# Antibody substitutions at a helical surface of an LpdD-like protein

The surface covered by this antibody Fv is a helical face of an LpdD-like chaperone-like domain-containing protein from Eubacteriales, where exposed hydrophobic side chains lie among acidic residues and arginines. All structures and binding effects described here are computational predictions, and none is an experimental observation.

Target sequence: MIQIGSGRSWVAMDWHFVGEDLYVSIIGGETPHIGAAALAHRESGRTDVHTLSVPGHREEALTRFCAEDICRATGRTVLVNCGIHIDQASAQEISLLCDHVRALEQQLLLSLQ

Starting design: VH: EVQLVQSGAEVKKPGSSVKVSCKASGGSFSSDVYSWVRQAPGQGLEWMGGILPILDKTNYAQKFQGRVTITADESTSTAYMELSSLRSEDTAVYYCARALSVALGFIDSWGQGTLVTVSS VL: NFMLTQPHSVSESPGKTVTISCTRSSGNIQNQYIYWYQQRPGSAPTTVIYRMNKRPSGVPDRFSGSIDSSSNSASLTISGLKTEDEADYYCQSVDVNTNTIVFGGGTKLTVL

A model of the two together, with the target as the first chain:
Amino acid sequence: MIQIGSGRSWVAMDWHFVGEDLYVSIIGGETPHIGAAALAHRESGRTDVHTLSVPGHREEALTRFCAEDICRATGRTVLVNCGIHIDQASAQEISLLCDHVRALEQQLLLSLQ
Amino acid sequence: EVQLVQSGAEVKKPGSSVKVSCKASGGSFSSDVYSWVRQAPGQGLEWMGGILPILDKTNYAQKFQGRVTITADESTSTAYMELSSLRSEDTAVYYCARALSVALGFIDSWGQGTLVTVSS
Amino acid sequence: NFMLTQPHSVSESPGKTVTISCTRSSGNIQNQYIYWYQQRPGSAPTTVIYRMNKRPSGVPDRFSGSIDSSSNSASLTISGLKTEDEADYYCQSVDVNTNTIVFGGGTKLTVL
Repeated sequence: MIQIGSGRSWVAMDWHFVGEDLYVSIIGGETPHIGAAALAHRESGRTDVHTLSVPGHREEALTRFCAEDICRATGRTVLVNCGIHIDQASAQEISLLCDHVRALEQQLLLSLQ
Repeated sequence: EVQLVQSGAEVKKPGSSVKVSCKASGGSFSSDVYSWVRQAPGQGLEWMGGILPILDKTNYAQKFQGRVTITADESTSTAYMELSSLRSEDTAVYYCARALSVALGFIDSWGQGTLVTVSS
Repeated sequence: NFMLTQPHSVSESPGKTVTISCTRSSGNIQNQYIYWYQQRPGSAPTTVIYRMNKRPSGVPDRFSGSIDSSSNSASLTISGLKTEDEADYYCQSVDVNTNTIVFGGGTKLTVL
């Protein structure tokens, strides 16, 4: 498990292999609960992404981005679930949470080399 | 590979603004990171900021904070950079650049550049 | 925050090997990816190395990237130098604290 930030800005990431495929769990904020999941896989030279969500604009898009980006970077089928939640998040708080997820994604990709 | 086509050269007066466009083709625009990098005559590359359209997430270099606005229009696959309060020091070639991978880190495609000249 | 320091210029003869360094001022060089760009006079930059040591399609295998943790630096190595390699070269990384891009100052390569 890798993590960054604290309190309302806290994000943690963990991962497991499923054979050659990858499962990634992202949690964060003060009251985390699963809000979105995304499955990304390579199909005929492109990356296809399939999402499931509880309505929430930025967590859903962030989850889709992470799955797609990890799949493009590794060539692996990847399932990402994301449970980041803070009550009454400001635009700046959401922006910082996004920065933290992207920083952890880079650390994950470095570790998978 | 993504192709990036920028708007044409501009001549501007000090104190005005410029808005440069960058149309992308051949990629999935919304999930790519679009950065703006400038190069003054005889100088190095200077990152100004970038946008990830799917998240509507922008990051700016501190030097340009407050003067630069970067936007994206997903319906036209076009990124924009607007620089305000222009000075003669802002004379440069402005490049758009696309990152396929994580966190603004990797640039795999560059636009042709847009010369902006600021003179009285 | 950190800086990436490159030599201002390097030169070497055709057929020889040159190495361009990129030293990170603070934090560990291997904690973030390093990228390298080539810019010929009058042209937009092009990527020659991504993710420390990988080459995009179309970049000759005489271009290679490496990391040296003891000197906290990355290196671009060009073997079998050709006159067409004469260009400016930039290293680049990411400041993850601000999620911003950091370029090195650039190195002018002259092929004599």

Residues are numbered sequentially along each chain, not by an antibody convention. At the outset, CDR-H1 meets target E68 and R72, CDR-H2 spans target F65 and D99, and CDR-H3 reaches from target D69 to L109. The light chain touches target A73, D99 and the stretch from Q106 to Q113. Each variant is built from, and compared with, the best design so far, called the working design.

## Light-chain N99Q

The light-chain substitution N99Q, in CDR-L3, is computed to be strongly favorable. Asparagine packs against target D99 and hydrogen-bonds to it. Glutamine keeps the packing, extends it to target R102, and hydrogen-bonds to target Q106 instead. The extra methylene probably lets the amide reach farther along the helix. This variant becomes the working design.

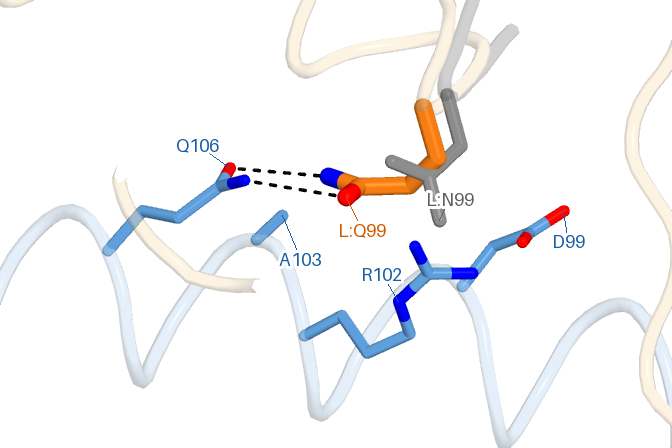
Light-chain N99Q is shown with target D99, R102, A103 and Q106, with the old side chain gray, the new one orange and target residues blue. Only one of the repeated predictions is pictured each time, with dashes for its possible hydrogen bonds; some don't hold up in repeat predictions, and the text doesn't count them.

## Heavy-chain N59Y

In CDR-H2, heavy-chain N59Y is computed to be strongly unfavorable. Both side chains hydrogen-bond to target D99 and R102, and tyrosine also lies against R102. Nearby, heavy-chain K57 loses its packing with target C98. The ring may crowd a site suited to a small amide, although the contacts do not account for so large a penalty. Asparagine is retained.

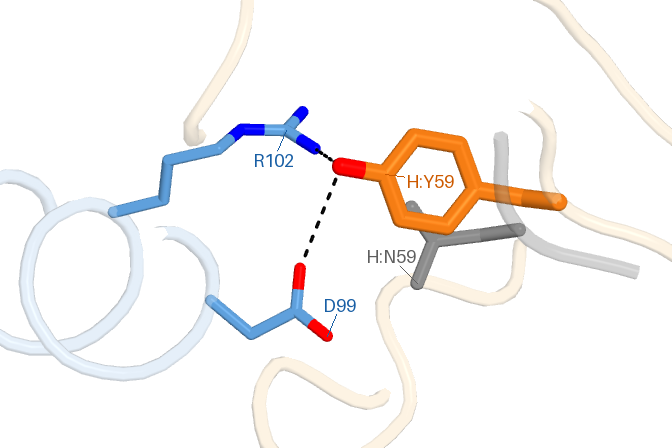
Heavy-chain N59Y is shown beside target D99 and R102.

## Heavy-chain K57L

Heavy-chain K57L, in the same loop, is computed to be unfavorable and is dropped. Lysine rests against target S95 and C98, hydrogen-bonds to S95 and forms a salt bridge with target D99. Leucine preserves the packing and replaces a like-charge approach to target R102 with nonpolar contact, but makes neither polar bond. Those bonds appear to outweigh any repulsion from the arginine.

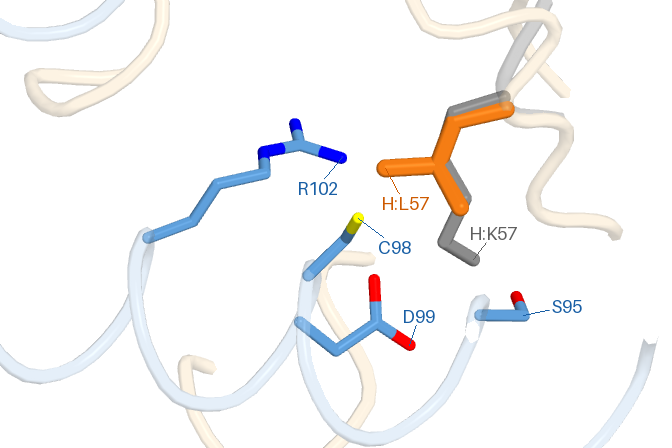
Heavy-chain K57L is shown with target S95, C98, D99 and R102.

## Light-chain R51Y

For light-chain R51Y, in CDR-L2, the computed effect is unfavorable. Arginine donates a hydrogen bond to the backbone of target A73, whereas tyrosine finds no consistent partner. A long, flexible donor seems better able to reach this carbonyl than a rigid ring, and arginine stays.

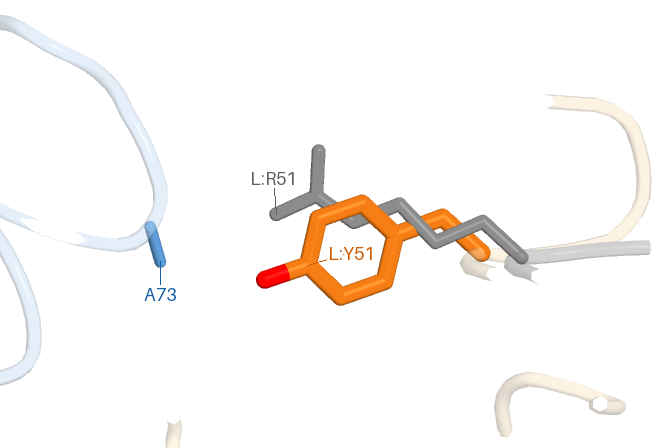
Light-chain R51Y is shown near target A73.

## Heavy-chain I54L

The CDR-H2 substitution heavy-chain I54L is computed to be roughly neutral. Isoleucine touches target A61, R64 and F65, while leucine keeps only F65; elsewhere, heavy-chain L104 gains contact with target A73. Either isomer may be sufficient to cover the phenylalanine. The working design keeps isoleucine.

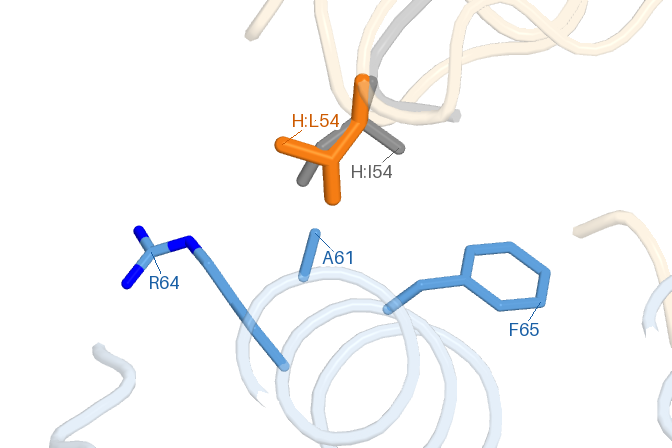
Heavy-chain I54L is shown with target A61, R64 and F65.

## Heavy-chain L52I with light-chain N28S and Y33F

Together, heavy-chain L52I and light-chain N28S and Y33F are computed to be favorable. In CDR-H2, isoleucine keeps leucine's contact with target F65 and adds target R102. In CDR-L1, phenylalanine gives up tyrosine's hydrogen bond to target Q113, but packs against target L109 as well as L110 and Q113. Light-chain position 28 has no lasting contact in either form.

Heavy-chain L55 also gains target F65, and heavy-chain V102 gains target R102. Fuller nonpolar packing is a plausible explanation, although no single substitution can be credited. All three enter the working design.

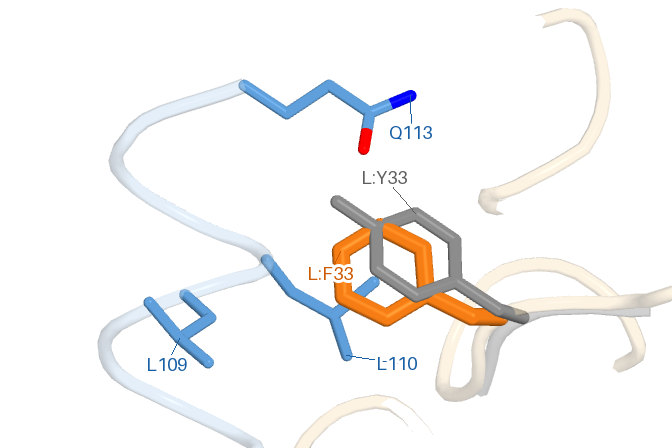
Light-chain Y33F is shown with target L109, L110 and Q113.

## Heavy-chain A103M

Heavy-chain A103M, in CDR-H3, is computed to be unfavorable. Alanine fits against target E105 and Q106. Methionine contacts target R102 instead, and light-chain Q99 loses its hydrogen bond to target Q106. The longer side chain probably cannot be accommodated without disturbing its neighbors, so alanine remains.

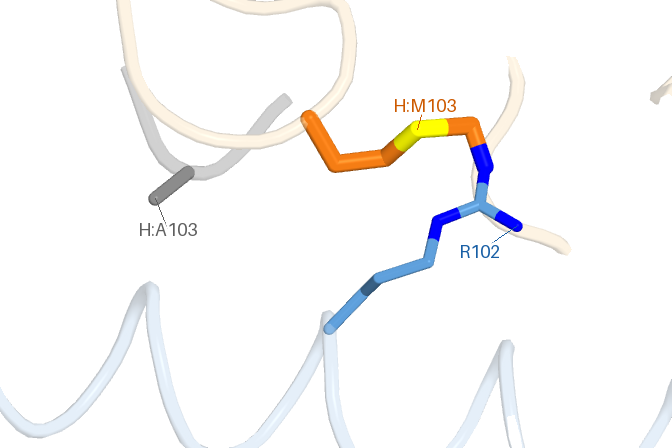
Heavy-chain A103M is shown with target R102, with the old binder superposed on the new pose.

## Heavy-chain S101A with light-chain N31D and M52Y

Combining heavy-chain S101A with light-chain N31D and M52Y is computed to be unfavorable, and none is kept. In CDR-H3, alanine lacks the hydroxyl through which serine bonds to target D69. Light-chain position 31 only grazes target L110 before and after, while the CDR-L2 tyrosine meets L110 more fully than methionine does. The lost hydrogen bond may outweigh the added packing, but the effects are not separated.

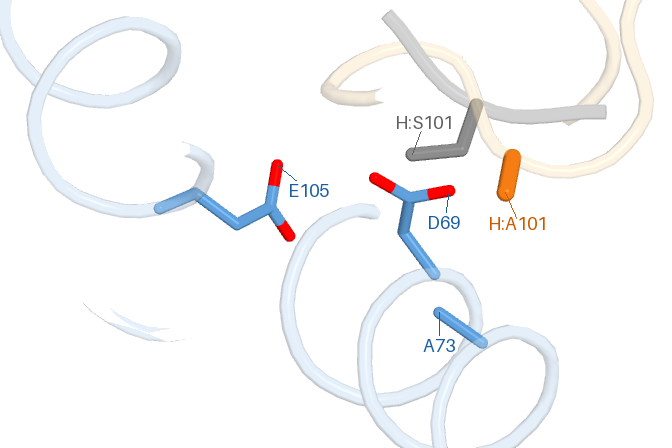
Heavy-chain S101A is shown with target D69, A73 and E105.

## Light-chain M52L

Light-chain M52L is computed to make little difference. Methionine at this CDR-L2 position only brushes target L110 and Q113, and leucine has no persistent contact, so there is apparently little to lose. Methionine is retained.

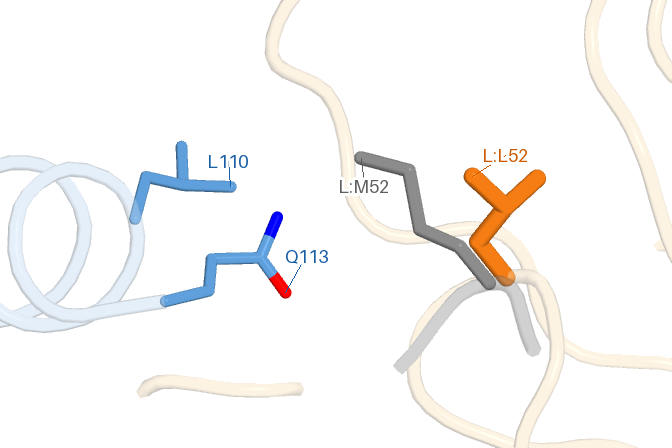
Light-chain M52L is shown near target L110 and Q113.

## Heavy-chain S28P, L55K and L104Y

The variant carrying heavy-chain S28P, L55K and L104Y is computed to be strongly unfavorable and is discarded. In the working design, heavy-chain S28 is peripheral, L55 covers target A61, L62 and F65, and heavy-chain L104 lies against target A73 and L109. The variant cannot be placed reliably on the target, so its contacts are unknown. A charge on a nonpolar patch, added bulk in CDR-H3 and a constrained CDR-H1 backbone could each contribute.

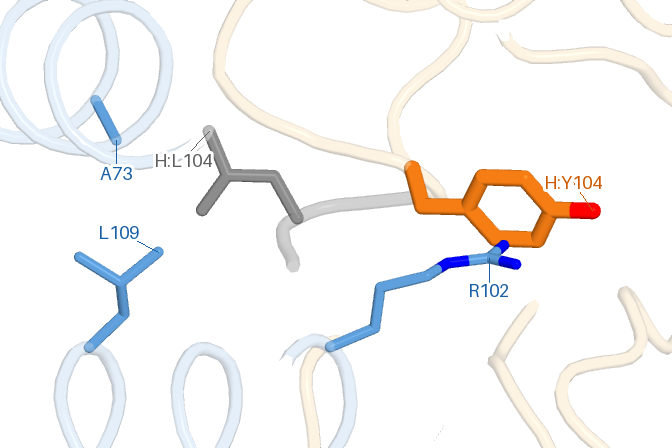
Heavy-chain L104Y is shown with target A73, R102 and L109, with the variant superposed on the earlier design's pose.

## Heavy-chain S28H, L55R and S101D

Heavy-chain S28H, L55R and S101D are jointly computed to be strongly unfavorable. The binding geometry is again uncertain, so any explanation rests on the old contacts. Histidine replaces a serine at the fringe of target E68 and R72, arginine would bring charge to the patch around target L62, and aspartate would face the like-charged target D69, formerly a hydrogen-bond partner. None is carried forward.

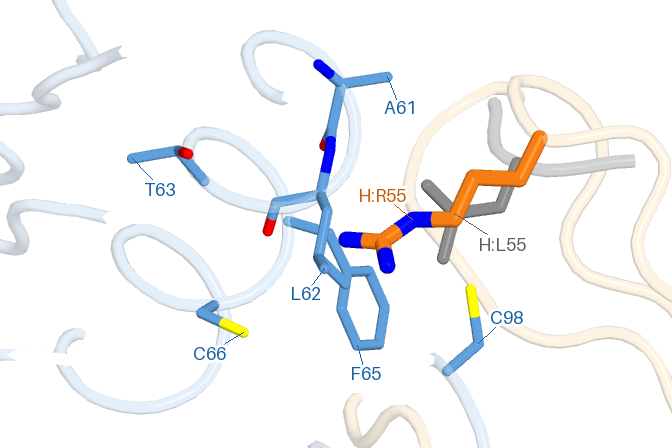
Heavy-chain L55R is shown with target A61, L62, T63, F65, C66 and C98, with the variant superposed on the earlier design's pose.

## Heavy-chain V33E

In CDR-H1, heavy-chain V33E is computed to be about neutral. Valine's packing against target F65 gives way to a salt bridge with target R102, while heavy-chain V102 loses contact with that arginine. The ion pair may only just repay the lost packing and the cost of desolvating a carboxylate. Valine stays.

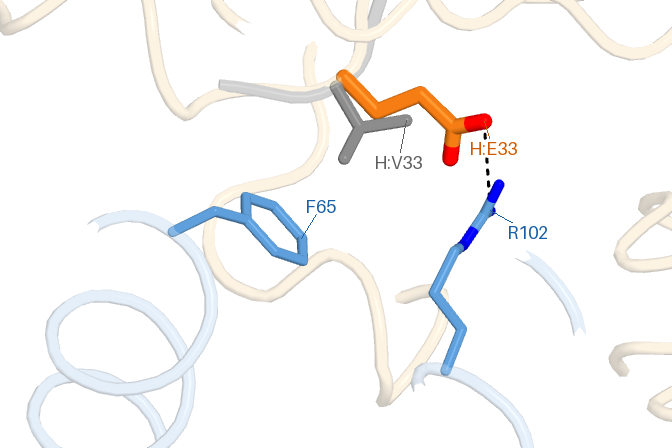
Heavy-chain V33E is shown with target F65 and R102.

## Light-chain I34V

Essentially no change is computed for light-chain I34V. Neither side chain at this CDR-L1 position consistently reaches the target, so removing one carbon presumably leaves the interface intact. The substitution is not adopted.

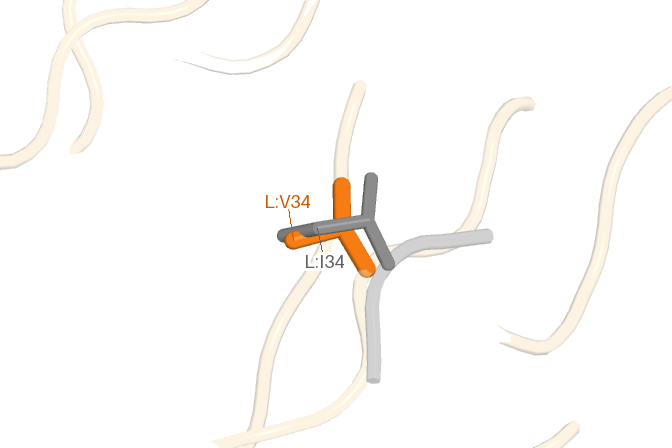
Light-chain I34V is shown with no target residue near enough to draw.

## Heavy-chain S31L and I52P with light-chain V94I

The combination of heavy-chain S31L and I52P with light-chain V94I is computed to be strongly unfavorable and is set aside. The CDR-H1 serine hydrogen-bonds to target E68 and, through its backbone, to target R72; leucine merely packs against E68. In CDR-H2, proline keeps little of isoleucine's contact with target F65 and R102. Heavy-chain K57 also loses target C98, and heavy-chain N59 its bond to target D99, suggesting a distorted loop. Light-chain position 94 stays marginal, so the heavy-chain substitutions are the likelier causes.

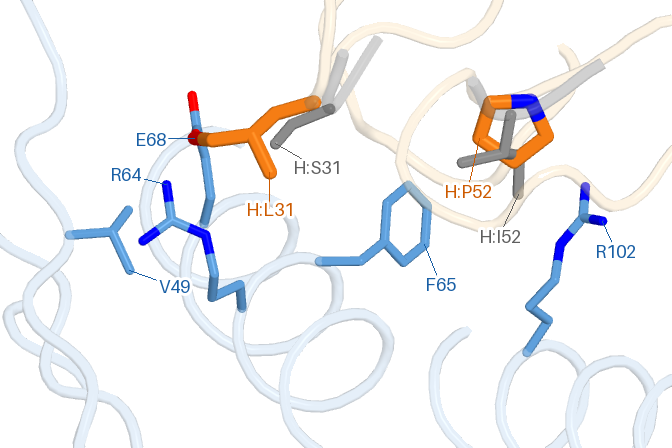
Heavy-chain S31L and I52P are shown with target V49, R64, F65, E68 and R102.

## Light-chain V96S

Light-chain V96S, in CDR-L3, is computed to be close to neutral. Both residues only skim target A103 and Q106, which may explain the tolerance for a polar group. Light-chain Q32 gains a hydrogen bond to target Q106 without evident benefit, and valine is kept.

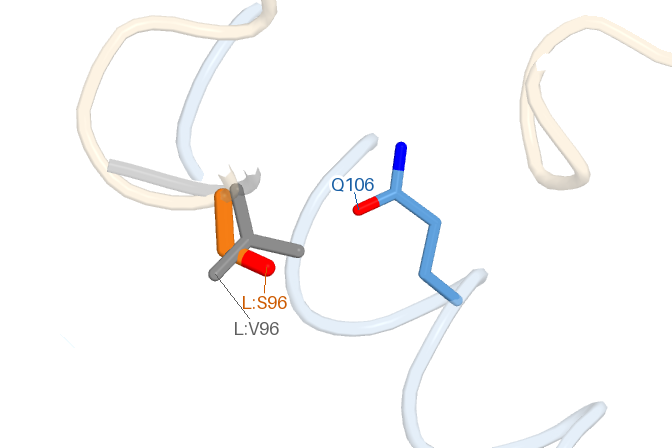
Light-chain V96S is shown beside target Q106.

## Heavy-chain I52L with light-chain Q32S and Q99S

Introducing heavy-chain I52L with light-chain Q32S and Q99S is computed to be unfavorable. The restored leucine holds target F65 but loses target R102. Light-chain S99 hydrogen-bonds to target D99, as the original asparagine does, without reaching target R102 or Q106. Light-chain position 32 remains at the margin. The result fits a benefit from glutamine's length, although the heavy-chain reversion may share responsibility. The working design is unchanged.

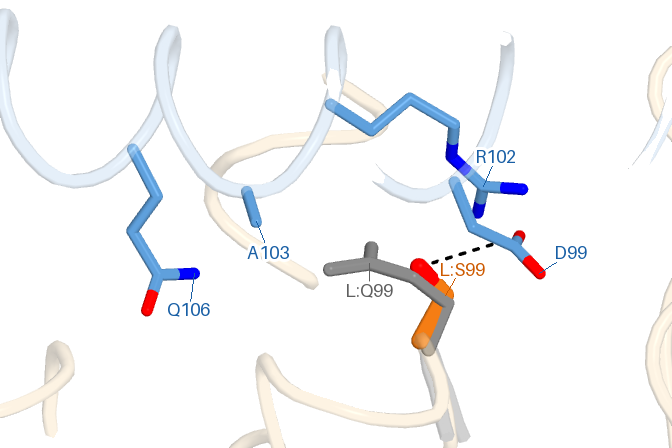
Light-chain Q99S is shown with target D99, R102, A103 and Q106.

## Heavy-chain L100Y with light-chain Q32S and V94I

Heavy-chain L100Y with light-chain Q32S and V94I is computed to be roughly neutral. The CDR-H3 tyrosine packs against target R72 as leucine does, adding a backbone hydrogen bond to it and a hydrogen bond to target R42. Both light-chain positions remain scarcely in contact. The new bonds may simply replace bonds to water, and the substitutions are not retained.

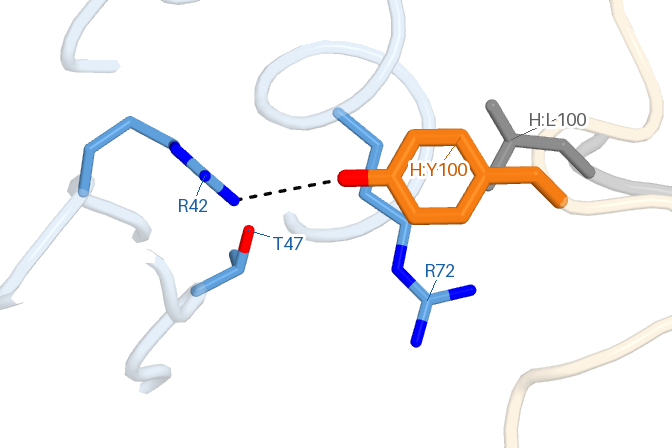
Heavy-chain L100Y is shown with target R42, T47 and R72.

## The resulting design and the target's preferences

The best design overall carries heavy-chain L52I and light-chain N28S, Y33F and N99Q. Relative to the start, it is computed to be strongly favorable, and its interface is predicted with confidence.

Final design: VH: EVQLVQSGAEVKKPGSSVKVSCKASGGSFSSDVYSWVRQAPGQGLEWMGGIIPILDKTNYAQKFQGRVTITADESTSTAYMELSSLRSEDTAVYYCARALSVALGFIDSWGQGTLVTVSS VL: NFMLTQPHSVSESPGKTVTISCTRSSGSIQNQFIYWYQQRPGSAPTTVIYRMNKRPSGVPDRFSGSIDSSSNSASLTISGLKTEDEADYYCQSVDVNTQTIVFGGGTKLTVL

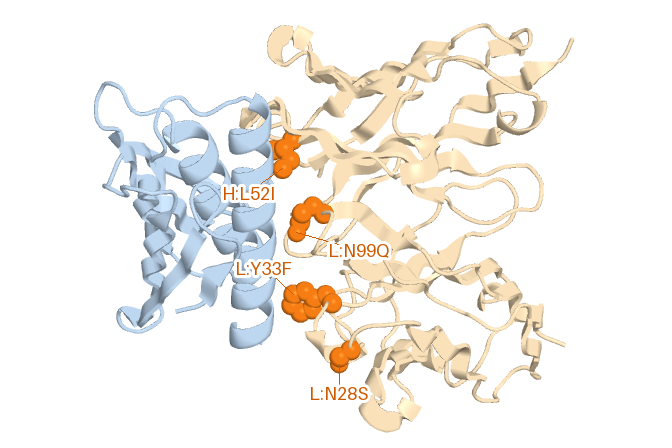
The whole final complex is shown with the target pale blue, the binder pale orange and side chains that differ from the start as orange spheres.

The predictions favor nonpolar cover over two areas. Aliphatic side chains at heavy-chain 52, 54, 55 and 102 gather around target F65, while light-chain F33 and heavy-chain L104 cover the area around target L109. Heavy-chain 33, beside the first area, accepts either valine or glutamate.

Around these areas, the predictions favor polar side chains of suitable reach. The clearest case is glutamine at light-chain 99, spanning target D99 to Q106. Lysine at heavy-chain 57 and a compact amide at heavy-chain 59 suit target D99, and arginine at light-chain 51 suits the backbone of target A73. Heavy-chain D32 pairs with target R72, although it is never varied. Serines at heavy-chain 31 and 101 bond to target E68 and D69, with support only from combined substitutions.

The predictions disfavor bulk at heavy-chain 59 and 103 and the loss of the long basic side chains at heavy-chain 57 and light-chain 51. Less directly, they argue against proline at heavy-chain 52, positive charge at heavy-chain 55 and negative charge at heavy-chain 101. Small substitutions at marginal positions, such as light-chain 34, 52 and 96, are expected to offer little.